# Designing a minibinder for Acinetobacter alpha-acetolactate decarboxylase

Target, alpha-acetolactate decarboxylase from Acinetobacter: MSKIYQFSTIGALMSGYFYPDQNVSSVCSCSSIGLGCSERLNAELTILDGTPYTATAEQPIQVGTSNLHVPFYQVTDFDNYQEYTLAEATQDTLDQVVEKIIPLRNNFIALKIKAHFNELVLRRPYPSEKMRQIEEISDNQEVAKYKDISGYLIGFWTPEIFGRISVPGFHVHFLNDDLTISGHVLSYHFSSADLYIEEKRTIEIMNPNTNQFKDLDIDLESLDELVSKVEK

Starting binder: MIYIIQIGKKIAEVEVLSDTDKSAILLVRLKLSDGRIRRTLALIKKPEPVPANESVLKEFLSGYGFTENDYLIRKVQ

Predicted complex (target, then binder):
Amino acid sequence: MSKIYQFSTIGALMSGYFYPDQNVSSVCSCSSIGLGCSERLNAELTILDGTPYTATAEQPIQVGTSNLHVPFYQVTDFDNYQEYTLAEATQDTLDQVVEKIIPLRNNFIALKIKAHFNELVLRRPYPSEKMRQIEEISDNQEVAKYKDISGYLIGFWTPEIFGRISVPGFHVHFLNDDLTISGHVLSYHFSSADLYIEEKRTIEIMNPNTNQFKDLDIDLESLDELVSKVEK
Amino acid sequence: MIYIIQIGKKIAEVEVLSDTDKSAILLVRLKLSDGRIRRTLALIKKPEPVPANESVLKEFLSGYGFTENDYLIRKVQ
């Protein structure tokens, strides 16, 4: 029924398309969840209940404005989900469990997981006014470790066949209950959680309409490795 | 394969969705007091490669603090 609305591709992003382009609010409703990044990869973007939040090493969370223009997002209206609870899980076991209720091989999934996390590891970029190479950005991010923190994992499952368009596997961001901490999720462990999950049969990709994008040289040969290094 | 677990007045239906040498995945359906069904997914790691049976379920329940005096398990199919 509802779609994943995606601006740009992981291929373009990894190839240096970091410009403030599409207004993320253009695809958000009050039920929207999503993720993305800001210009120059300076912040992680997370969307919960239609509200965008950004996270950097300097400000672990900030409410985004209605005029936030970004190089990349994935956003979906999250109204038609199924509910489960989960027993103990980590980032290494979640796919085994989810596979038994929704096959993961060929379709996208949107999900939200509400939990008290025994352990959680987040990544947030250090912002810069300079345009940097993707590798320099990736190598110099804050890694923040937390224990006993409550909040939401928000994101998507992308099948491998679409791995040059979106981040393959589970790609999730975090927002805590107090809205004081957010970031890209590297690892987690919870003893139980509430799972909200919806299979998405449709992804709508809007590519940038700029000369920077049209002239972008995307090196497909190295892309899969670069995505794994940067996003995993 | 389906088991019924009775804990006091509560009854849970446990369906074994996956049963491998290393793990089992269970779908537990518990009827709540308001009539809703809570569906819980659990991955149970196996220290030994035994089929998912009553002993695996007992270990799972022990992890939640139940002892064998707290529940009854019945295999349905």

All structures and effects on binding described here are computed, not measured.

## 1. R38Y/R39W

In the starting binder, the first parent sequence, R38 rests against target T85. Binder R39 touches Y84, hydrogen-bonds to the E83 backbone and pairs backbones with T85. What does R38Y/R39W do?

Prediction: Computed binding goes down sharply, and the mutant cannot be placed reliably. Two bulky rings may disrupt the strand pairing, though neither change is tested alone.

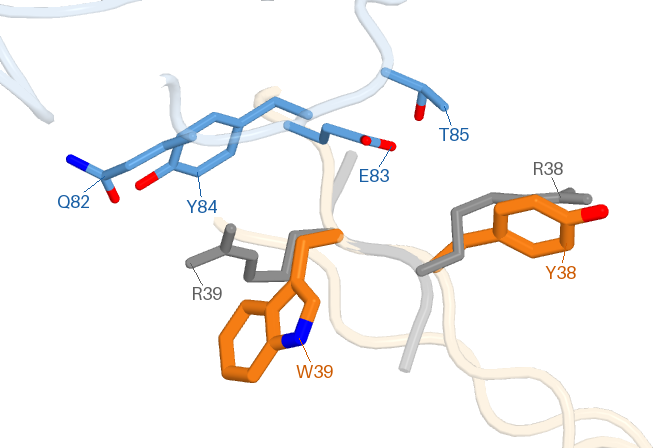
R38Y/R39W overlaid on the parent's pose, with old side chains gray, new ones orange and target Q82, E83, Y84 and T85 blue. In every panel, a dashed line is a polar contact in that particular model; the text goes by what most predictions agree on, which may be fewer bonds.

## 2. I4P

Binder I4, in the first strand, makes no lasting target contact. How does I4P fare?

Prediction: This mutant is predicted to bind far more weakly, with no dependable binding position. Proline removes a backbone hydrogen-bond donor, which this particular sequence may tolerate poorly.

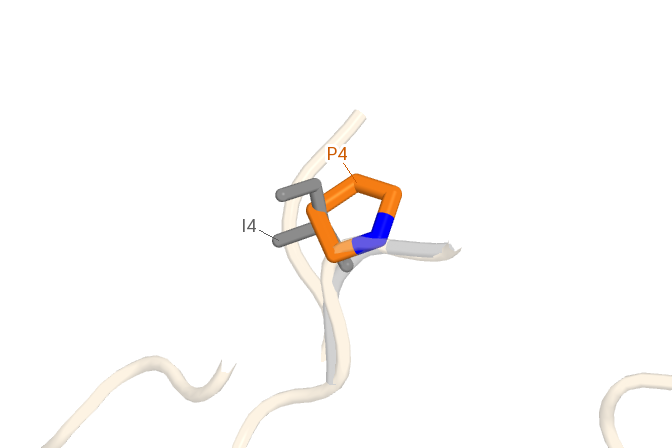
I4P, with no target residue near enough to draw.

## 3. L41T

Binder L41, in the fourth strand, nestles among target Y84, L86, V97 and I101, and its backbone pairs with T85 and A87. What follows from L41T?

Prediction: The predicted effect is strongly negative, and the complex is uncertain. Threonine is probably too short and polar for this hydrophobic patch.

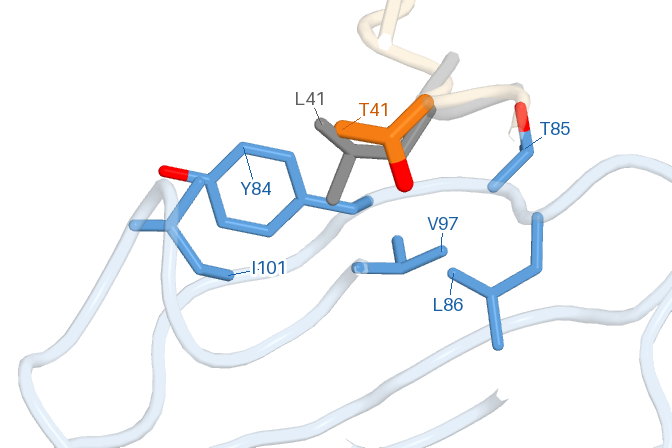
L41T overlaid on the parent's pose, beside target Y84, L86, V97 and I101.

## 4. T40E/A42G

Binder T40 touches and hydrogen-bonds to target T85, while binder A42 grazes A87. What happens with T40E/A42G?

Prediction: The pair is predicted to diminish binding greatly, leaving no trustworthy pose. Glutamate may lose the hydrogen bond, or flexible glycine may loosen the strand.

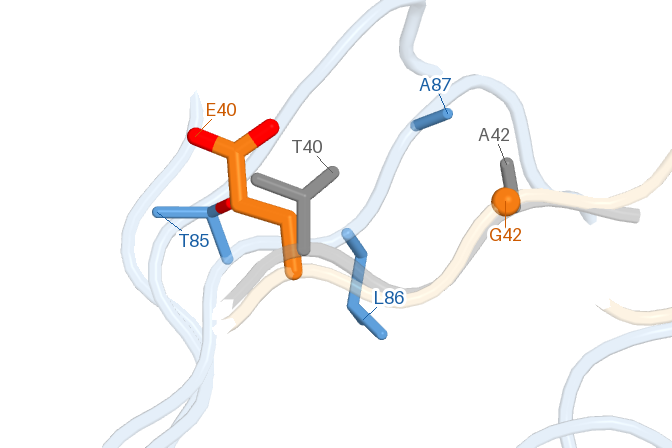
T40E/A42G overlaid on the parent's pose, beside target T85, L86 and A87.

## 5. I25M

Binder I25, in the third strand, lies against target Q96 and K100 on a helix. How does I25M compare?

Prediction: It underperforms badly in silico, and its placement is unclear. Methionine is also hydrophobic, so isoleucine's branched, strand-favoring shape may be what matters.

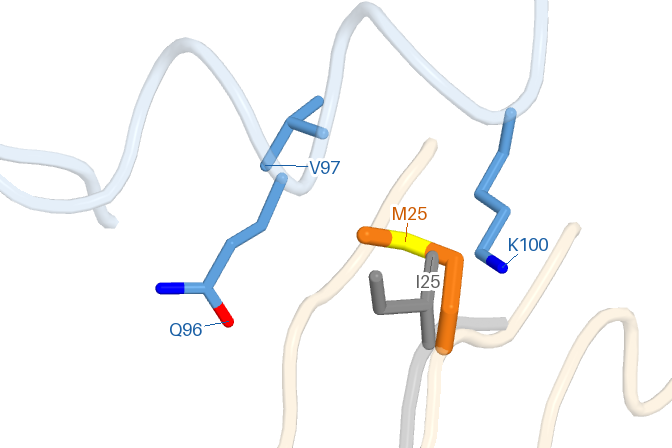
I25M beside target Q96, V97 and K100.

## 6. L41N

Binder L41 contacts target Y84, L86, V97 and I101. What is the effect of L41N?

Prediction: Computed binding falls steeply, and no convincing complex emerges. Asparagine's amide would likely find few hydrogen-bond partners among these largely nonpolar side chains.

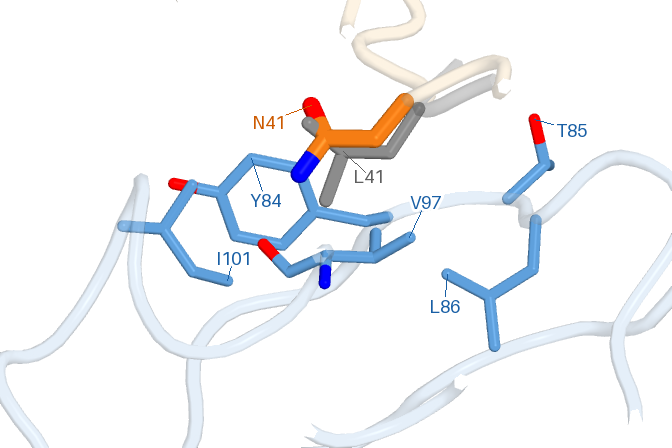
L41N overlaid on the parent's pose, beside target Y84, L86, V97 and I101.

## 7. L41V

L41V replaces the same binder leucine, facing the same target patch, with a smaller hydrophobic residue. What results?

Prediction: The mutant is predicted to bind much more weakly and has no reliable pose. Together with threonine and asparagine, valine suggests that the site needs leucine's reach and shape as well as its hydrophobicity.

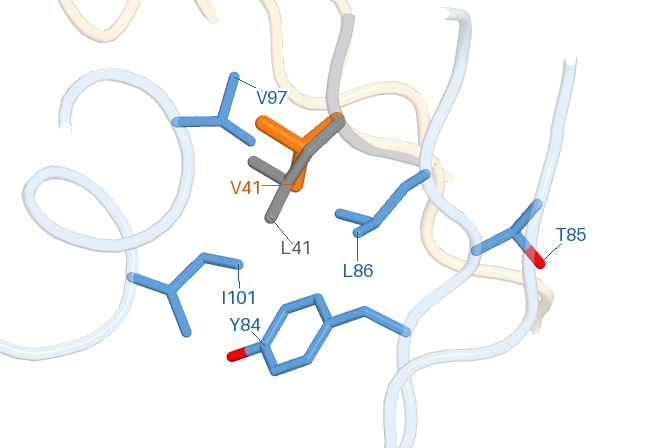
L41V beside target Y84, L86, V97 and I101.

## 8. K45Y/E68D

Neither binder K45, in the fourth strand, nor E68, in a loop, consistently touches the target. What does K45Y/E68D do?

Prediction: Computed binding goes up, and this becomes the parent sequence. Binder Y45 brushes target T93, D68 makes no steady contact, and L43 loses its contacts with target Q96 and V97. These contacts do not clearly explain the gain, and neither change can be credited alone.

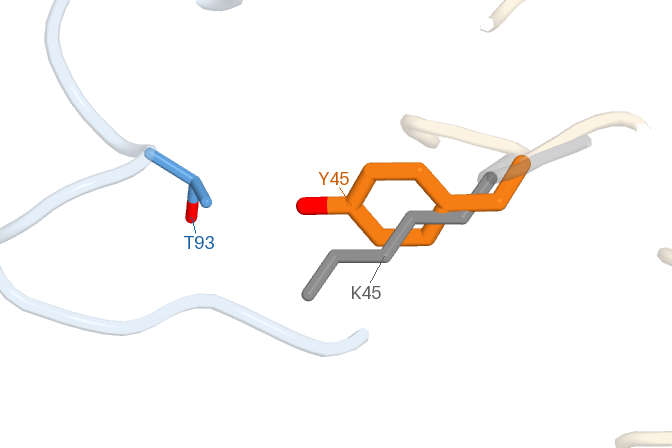
K45Y beside target T93.

## 9. I4P

With K45Y/E68D in place, binder I4 still has no lasting target contact. How does I4P fare here?

Prediction: It is predicted to boost binding greatly and joins the parent sequence. P4 makes no steady contact itself, but relative to the previous parent, binder T40 gains a hydrogen bond to target T85 and contacts with L86 and A87. Proline may indirectly adjust how the sheet sits. Its opposite result in mutant 2 suggests that the effect depends on the rest of the sequence.

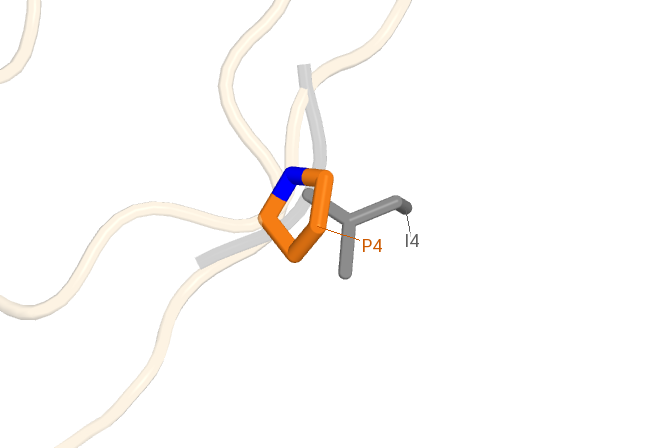
I4P, with no target residue within drawing range.

## 10. V76P

Binder V76 sits in a loop near the chain's end, without a regular target partner. What follows from V76P?

Prediction: The predicted effect is large and negative. P76 also has no partner, while binder T40 loses its hydrogen bond to target T85 and its contacts with L86 and A87. A stiffer tail may disturb the interface from a distance.

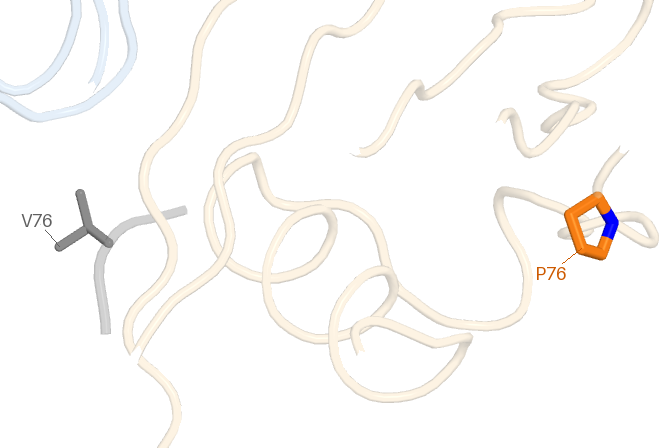
V76P, with the parent overlaid on the mutant's pose and no target residue nearby.

## 11. L43W

Binder L43, in the fourth strand, now leans on target T93. How does L43W compare?

Prediction: It underperforms by a wide margin in silico. W43 keeps the T93 contact and hydrogen-bonds to target Q96, but binder Y71 loses contact with target S192. The large ring may cost more in overall fit than its hydrogen bond returns.

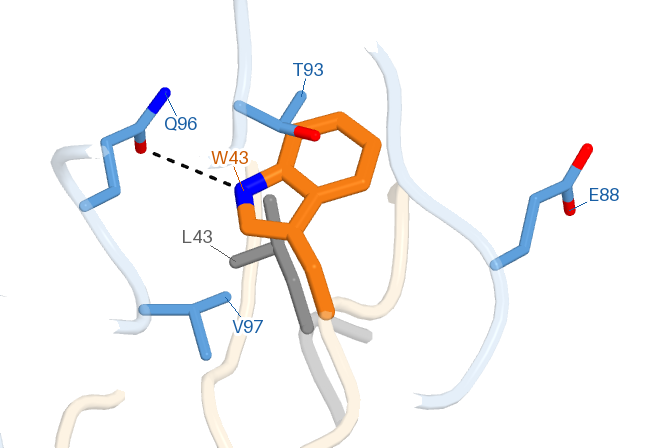
L43W beside target E88, T93, Q96 and V97.

## 12. I73V

Binder I73, in the sixth strand, touches target S191. What does shortening it with I73V do?

Prediction: Computed binding drops sharply. V73 has no steady target contact. Binder L72 picks up target T85 and S192, but binder S18 loses K100, and T40 loses its T85 hydrogen bond and L86 contact. Isoleucine's extra carbon may help seat the whole sheet.

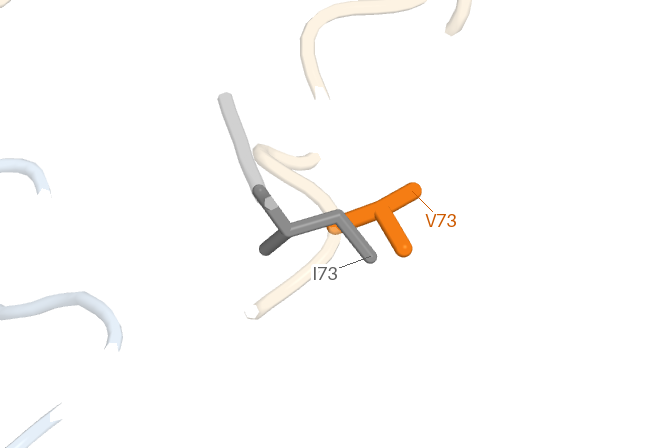
I73V, with the parent overlaid on the mutant's pose and no target residue in range.

## 13. L17E

Binder L17, in the second strand, rests against target K100. What happens with L17E?

Prediction: The change is predicted to diminish binding severely. E17 forms no lasting contact, the binder shifts, and its R39 loses the hydrogen bond to the target's E83 backbone. This position probably suits nonpolar contact with lysine's hydrocarbon stem better than charge pairing.

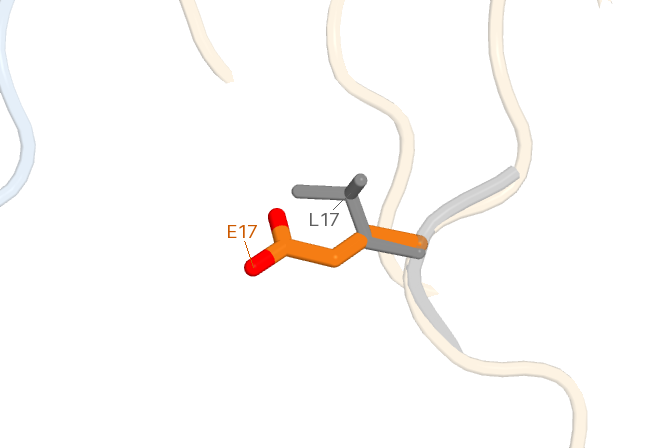
L17E, with the parent overlaid on the mutant's pose and no target residue close by.

## 14. R38I/L41K

Binder R38 touches target T85, and binder L41 occupies the patch of Y84, L86, V97 and I101. What is the effect of R38I/L41K?

Prediction: The mutant is predicted to bind far more weakly, and its position is uncertain. Burying lysine's charge is a plausible cause, given the other L41 mutants, although R38I may contribute.

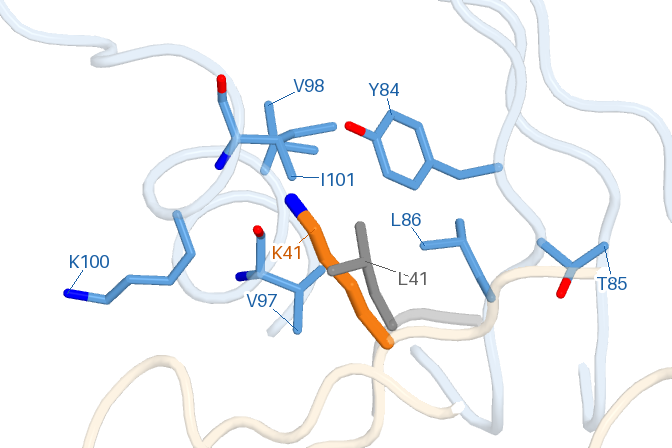
L41K overlaid on the parent's pose, beside target Y84, L86, V97, K100 and I101.

## 15. G65E

Binder G65, in the fifth strand, has no consistent target contact. How does G65E fare?

Prediction: It outperforms the parent sequence in silico and is carried forward. E65 has no consistent contact either, so the interface offers no explanation. Replacing a flexible glycine may steady the strand.

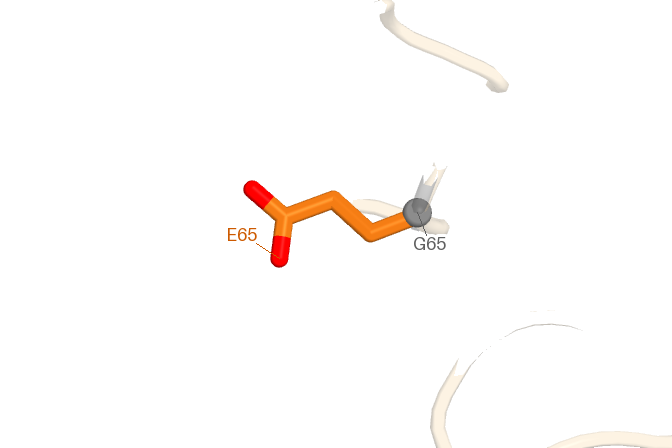
G65E, with no target residue near enough to show.

## 16. P51E/Q77R

Binder P51 and Q77 lie in loops, neither regularly touching the target. What does P51E/Q77R do?

Prediction: Computed binding is essentially unchanged, and the parent sequence stays. Neither new side chain engages the target steadily, probably because both face solvent.

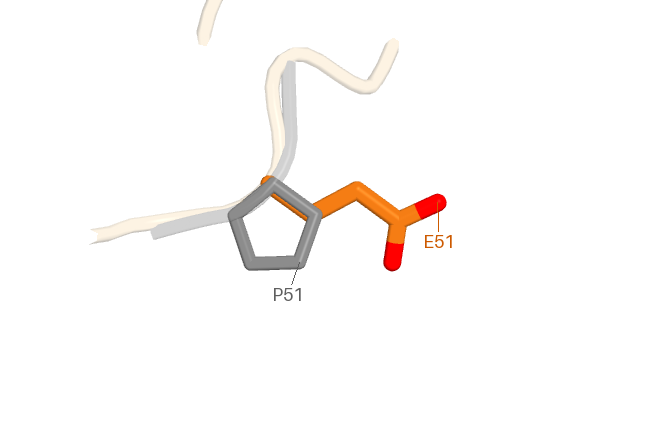
P51E, with no target residue in drawing range.

## 17. S18E/R74K

Binder S18 touches target K100, and binder R74 forms a salt bridge with target E88. What follows from S18E/R74K?

Prediction: The predicted effect is about neutral, so the changes are not kept. E18 retains the K100 contact and adds a salt bridge to it, while K74 still pairs with E88. An exposed salt bridge may gain little over contact with water, or the two changes may offset each other.

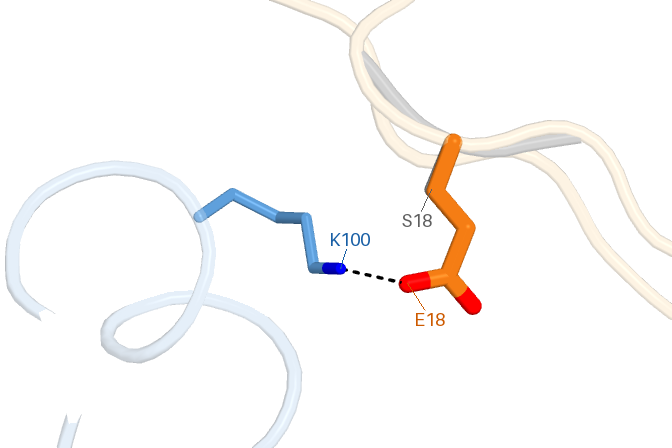
S18E beside target K100.

## What this target wants from a binder

The best design is mutant 15, which carries I4P/K45Y/G65E/E68D and is predicted to bind far more tightly than the starting binder, with a confidently modelled interface.

Final binder: MIYPIQIGKKIAEVEVLSDTDKSAILLVRLKLSDGRIRRTLALIYKPEPVPANESVLKEFLSGYEFTDNDYLIRKVQ

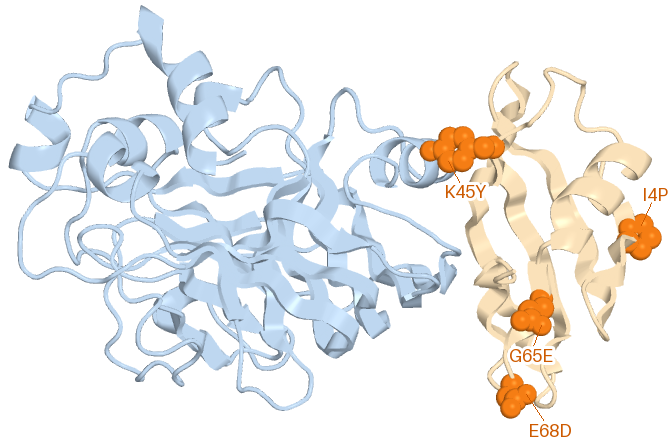
The final complex, with the target pale blue, the binder pale orange and side chains that differ from the start as orange spheres.

The predictions favor a binder strand that pairs backbones with target T85 and A87, through R39 and L41. Leucine is preferred at 41, where it reaches target Y84, L86, V97 and I101. Beside it, arginines at 38 and 39 and a hydrogen-bonding threonine at 40 cover target E83 to L86, though these three are only changed in double mutants.

Around that strand, the models favor aliphatic side chains: binder L17 against target K100, I25 against Q96 and K100, L43 against T93, and I73 against S191. A positive residue at binder position 74 pairs with target E88. Binder L27 touches target Y84, and Y71 hydrogen-bonds to D194, but neither is varied.

The predictions argue against shorter or polar residues at 41, glutamate at 17, methionine at 25, tryptophan at 43, valine at 73 and proline at 76. They favor preserving the central contacts and exploring positions outside them, where all the computed gains arise and where a change's effect can depend on the rest of the sequence.